Researcher: The target is an SMI1/KNR4 family protein from Campylobacterales: MRFMFVEHCEIKDILDLKLKQEVIDFLIKNNAGTPKNRELHINGRIYVFNNVLNFNPNSKYENVRDYIKNLKDILDNEIPFGRDGFGNIYLVDLDSCLVRFYEHESGNKIELLPFNSFVKLFRMDDDI

The starting nanobody, numbered sequentially rather than by an antibody scheme, is: EVQLVESGGGVVQPGGSLRLSCAASGFTIDDYDLYWYRQAAGIERELIASIDYFGITNYVDSVKGRFTISRDNSENTMYLQMNSLRAEDTGLYYCASHDPRIFILFGSGNTYWGQGTLVTVSS

Modeller: Every structure and binding outcome here is a computed prediction, not a measurement.

Researcher: In the binder's CDR2, Y53 grazes target Y61 and E62, while N58 hydrogen-bonds to target N50 and rests against G85 and F86. Is Y53D with N58Y an upgrade?

Modeller: No, a large predicted downgrade. The variant has no reliable placement on the target, and either swap could be responsible. The start remains our baseline.

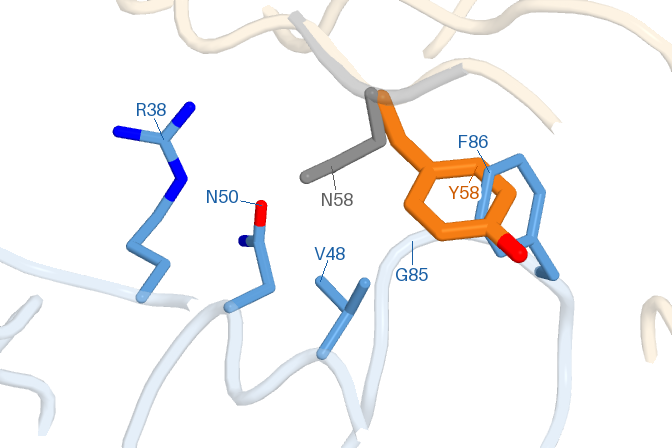
N58Y overlaid on the earlier pose near target N50, G85 and F86, with the old side chain gray, the new orange and target residues blue. Throughout, dashed lines are the polar contacts of just the one model drawn; the discussion ignores those that don't recur across predictions.

Researcher: After N58L alone, does the binder bind more or less avidly?

Modeller: Less avidly, the prediction suggests, with no convincing pose. Leucine is close in size to asparagine but cannot make its hydrogen bond to target N50, which may explain the loss.

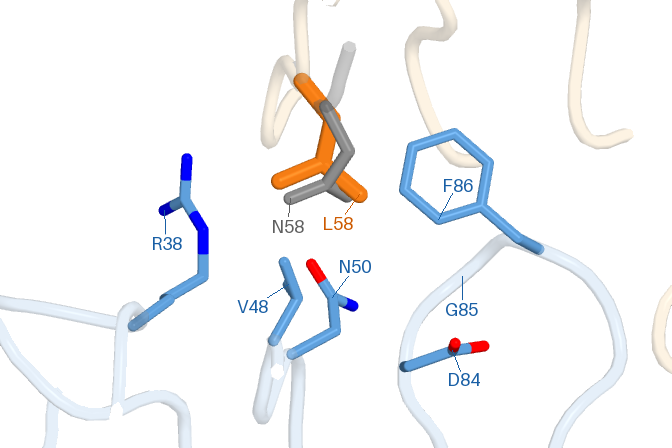
N58L beside target R38, N50 and F86.

Researcher: Does N58F, putting a ring beside target F86, reduce affinity?

Modeller: Yes, predicted affinity decreases, and the docking is uncertain. An aromatic ring apparently cannot substitute for the polar amide.

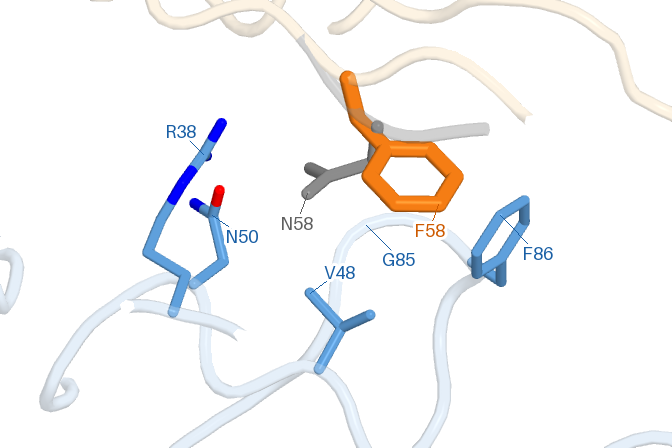
N58F near target N50, G85 and F86.

Researcher: Binder I56 lies against target F5, T34 and R38, and F106 in CDR3 brushes target H104. Does I56S with F106Y improve binding?

Modeller: No, modelled binding worsens, and no dependable pose emerges. Serine may leave that patch poorly covered, but the added hydroxyl at 106 could also matter.

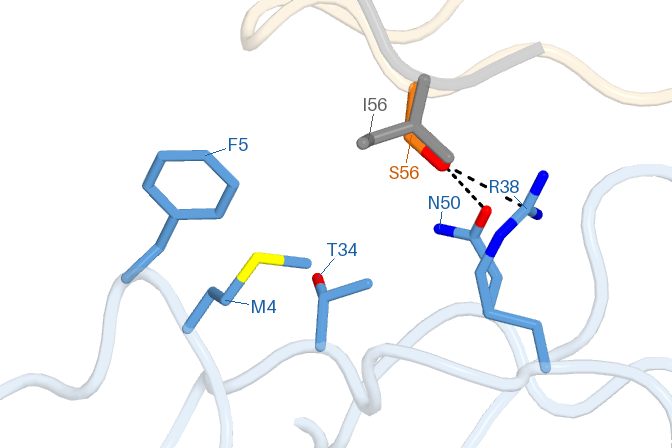
I56S beside target F5, T34 and R38.

Researcher: Y59 in CDR2 only skims target F86. Explain what Y59T does to binding.

Modeller: It leaves predicted binding about unchanged. Threonine skims F86 too, so the ring seems dispensable. Binder L105 loses contact with target L71 at no evident cost. We keep the baseline.

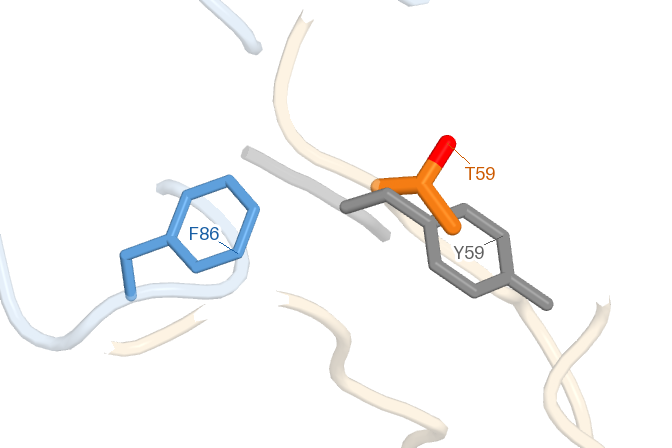
Y59T beside target F86.

Researcher: P100 in CDR3 leans on target Y61 and shares a backbone hydrogen bond with target E62. If we make P100A, do we lose affinity?

Modeller: No, we gain a great deal in the prediction, and this becomes the baseline. Alanine keeps the backbone bond but gives up the Y61 packing. Binder D52 gains a salt bridge to target R83, while binder S50 and F103 meet target F86 and I89, respectively. Removing proline's constraint may let the loops settle better.

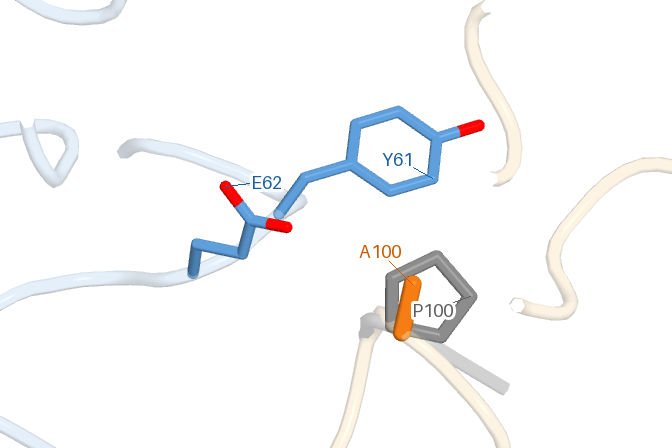
P100A beside target Y61 and E62.

Researcher: Binder N58 now hydrogen-bonds to target R38 and N50 and sits against V48 and F86. Is N58F an upgrade on this baseline?

Modeller: No, a large computed downgrade, without a credible pose. The ring can make neither hydrogen bond and may crowd the site.

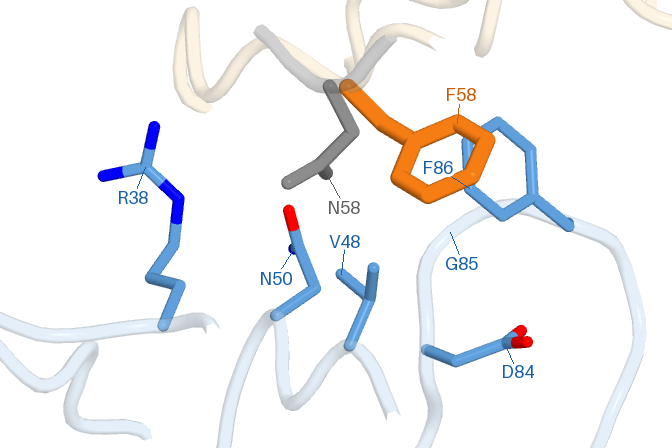
N58F overlaid on the earlier pose near target R38, V48, N50 and F86.

Researcher: After N58V, a smaller residue at that same site, does the binder bind more or less avidly?

Modeller: Far less avidly, by prediction, again with no settled placement. Since a small side chain also suffers, lost hydrogen bonding is a likelier explanation than bulk alone.

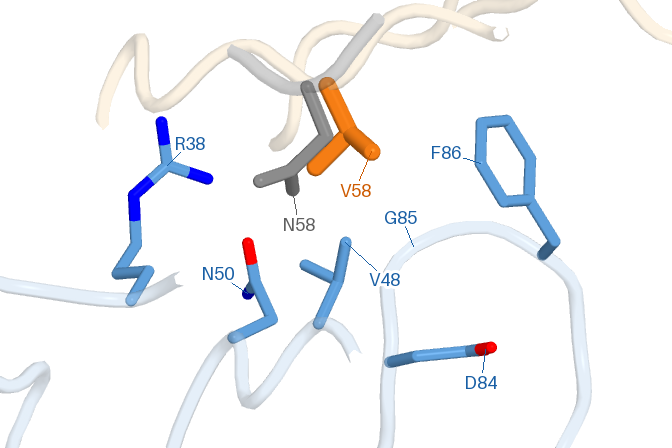
N58V among target R38, V48, N50 and F86.

Researcher: Binder T57 hydrogen-bonds through its backbone to target R38, and binder Y59 still grazes target F86. Does T57A with Y59E reduce affinity?

Modeller: No, predicted affinity increases, and both swaps join the baseline. Their own contacts are unchanged and don't explain the gain. Elsewhere, binder F54 meets target N51 and binder V60 meets target F86, while binder D33, S50 and F103 lose their respective contacts with target R83, F86 and I89. Neither swap can be credited alone.

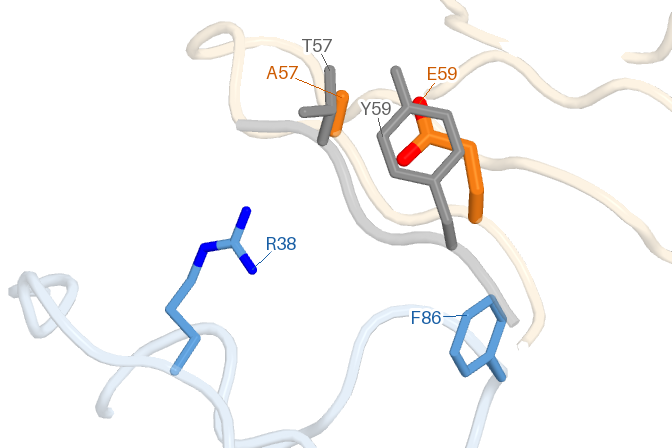
T57A and Y59E with target R38 and F86.

Researcher: R101 in CDR3 lies along target K60 and Y61. Does R101Y improve binding?

Modeller: No, it makes modelled binding much worse. Tyrosine touches the same pair, and binder D33 regains its salt bridge, but binder F103 leaves target N70 and L71, and binder F106 leaves target F86. The ring may unseat the rest of CDR3.

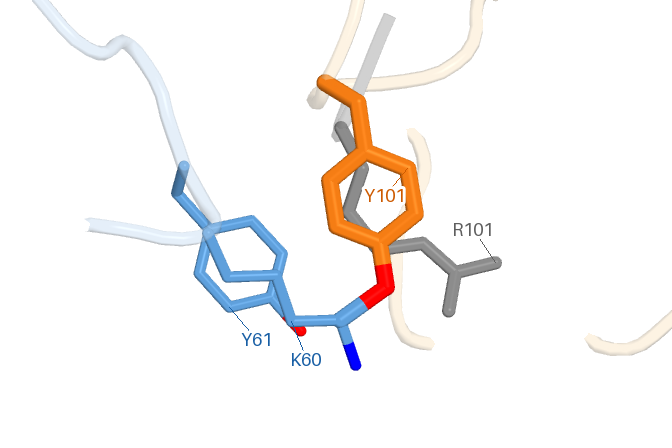
R101Y beside target K60 and Y61.

Researcher: Binder F103 nestles against Y67, N70 and L71 on a helical stretch of the target. Explain what F103N does to binding.

Modeller: It sharply impairs predicted binding. Asparagine contacts target D66 instead, and binder R101 loses target K60. This patch probably needs a large hydrophobic side chain to cover it.

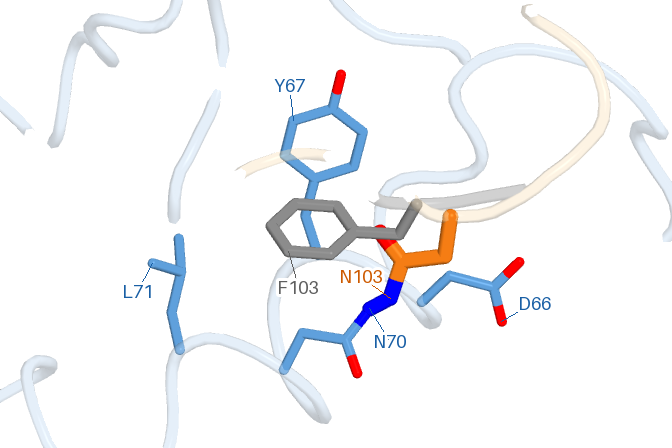
F103N near target D66, Y67, N70 and L71.

Researcher: Binder I56 covers target F5, T34 and R38, while binder N58 bonds to target R38 and N50 and touches F86. If we make I56L and N58D, do we lose affinity?

Modeller: Yes, computed affinity falls steeply. Leucine loses F5. Aspartate keeps F86 and forms a salt bridge with R38, but loses the N50 bond, and binder F54 slips off target N51. The new charge pair apparently cannot offset these losses, though the swaps' effects can't be separated.

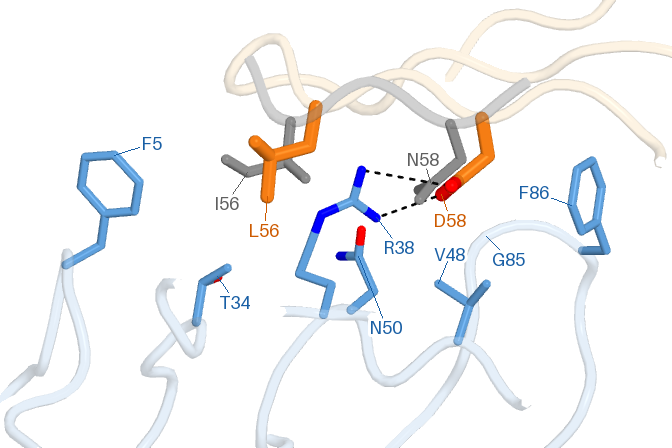
I56L and N58D with target F5, T34, R38, N50 and F86.

Researcher: F54 in CDR2 rests on target N51. Is F54R an upgrade?

Modeller: Yes, a predicted upgrade, and the new baseline. Arginine lies against target F5 and N51 and hydrogen-bonds to T34, N51 and the backbone of A32. Its reach and multiple donors probably outweigh sitting near the positive target R83. Binder D33, S50 and N58 also recover contacts with target R83, F86 and V48, respectively.

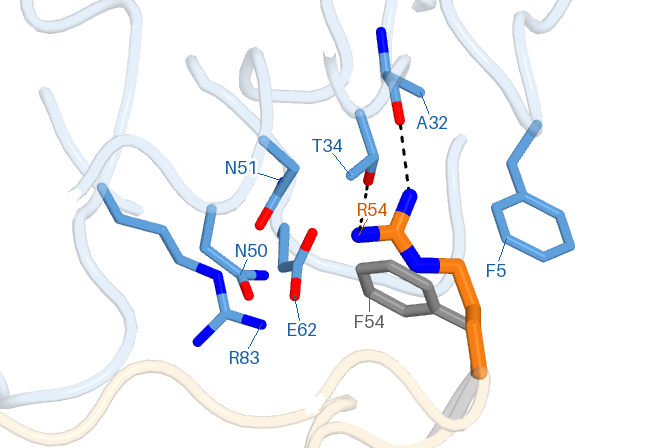
F54R among target F5, A32, T34, N51 and R83.

Researcher: In this baseline, binder A100 touches target Y61. After A100T, does the binder bind more or less avidly?

Modeller: Less avidly, as modelled. Threonine trades that contact for a backbone bond with target E62, and binder N58 and K64 lose their packing against target V48 and E39. With proline also trailing alanine, the position seems to prefer a small, unbranched residue.

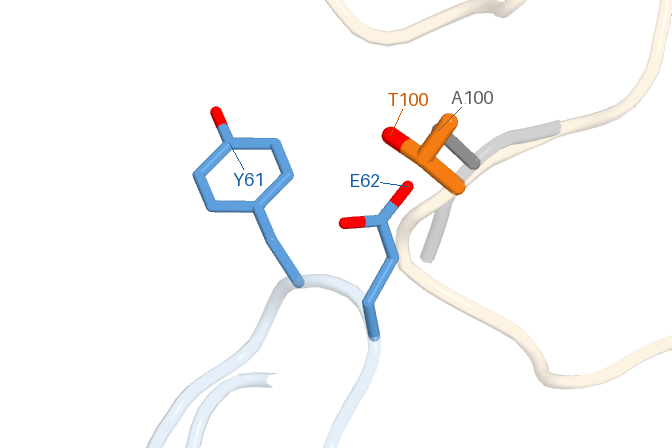
A100T beside target Y61 and E62.

Researcher: Binder S50 hydrogen-bonds to the backbone of target G85 and touches F86, and binder R54 holds target F5, A32, T34 and N51. Does S50G with R54Y reduce affinity?

Modeller: Yes, expected affinity drops greatly. Glycine scarcely reaches F86, and tyrosine keeps only F5. Losing hydrogen bonds at both positions is a plausible cause, despite some added CDR3 contacts, but each swap's share is unknown.

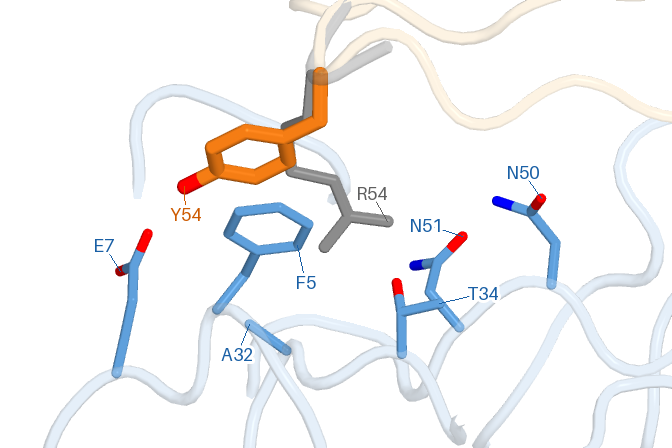
R54Y near target F5, A32, T34 and N51.

Researcher: Binder F106 now sits against target F86, G87 and H104. Does F106Q, together with R54S at that same arginine, improve binding?

Modeller: No, predicted binding is worse. Neither new residue holds a lasting contact, although binder F103 and L105 pick up target I89 and H104. Serine is probably too short and glutamine may be too polar; either could account for the decline.

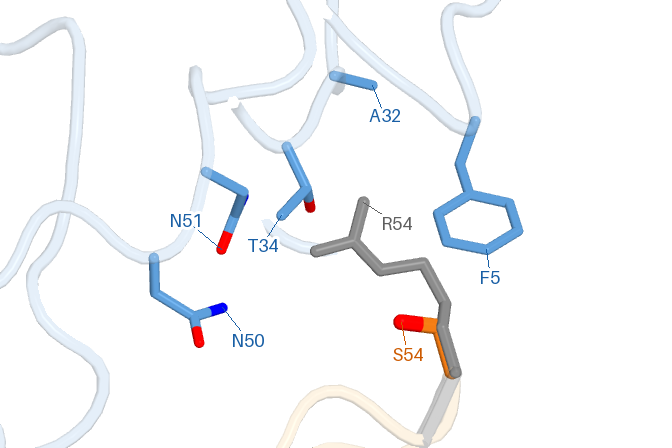
R54S near target F5, A32, T34 and N51.

Researcher: Return to binder S50, against target G85 and F86. Explain what S50T does to binding.

Modeller: It leaves computed binding essentially unchanged, so serine stays. Threonine keeps the F86 packing without the G85 hydrogen bond, suggesting that this bond is not essential.

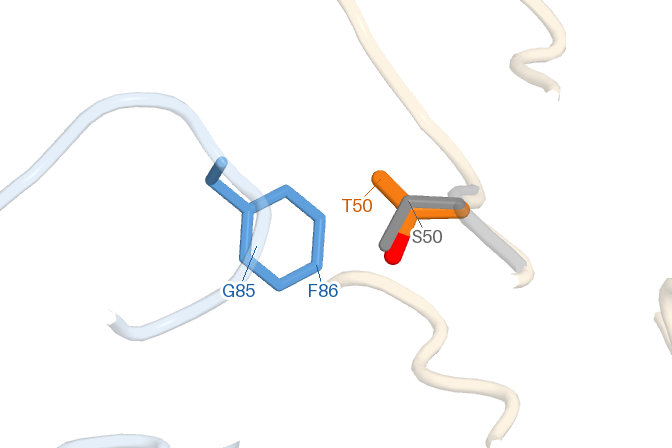
S50T beside target G85 and F86.

Researcher: Which design is best overall?

Modeller: The one carrying F54R, T57A, Y59E and P100A. It has a confidently modelled interface and is predicted to bind far better than the start: EVQLVESGGGVVQPGGSLRLSCAASGFTIDDYDLYWYRQAAGIERELIASIDYRGIANEVDSVKGRFTISRDNSENTMYLQMNSLRAEDTGLYYCASHDARIFILFGSGNTYWGQGTLVTVSS

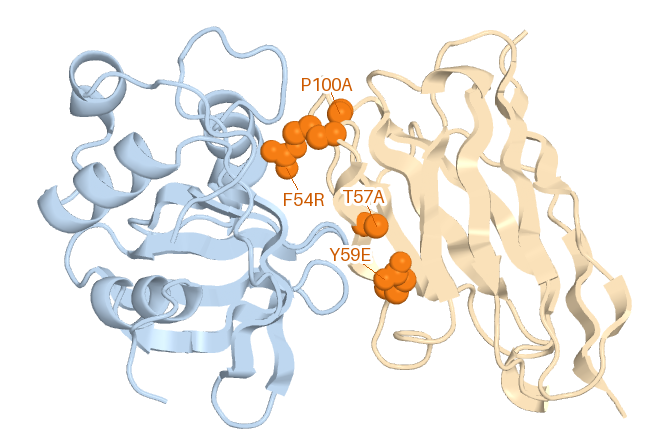
The final complex, with the target pale blue, the binder pale orange and side chains that differ from the start as orange spheres.

Researcher: What does this target want from a binder?

Modeller: In CDR2, the predictions favor well-placed hydrogen bonds: asparagine at 58 for target R38 and N50, and arginine at 54 for target A32, T34 and N51. Around them, binder I56 covers target F5, and binder D33 and D52 pair with target R83, though no variant isolates those contributions. Positions 50 and 59 both tolerate threonine.

In CDR3, they favor a small alanine at 100, arginine at 101 along target K60 and Y61, and a large hydrophobic residue at 103 against target Y67, N70 and L71. Binder F106 helps surround target F86, but its own importance is uncertain.

They disfavor hydrophobic replacements at 58, proline or threonine at 100, tyrosine at 101 and a small polar residue at 103. Judge each swap across the whole interface, since a residue can keep its own contacts while its neighbors lose theirs.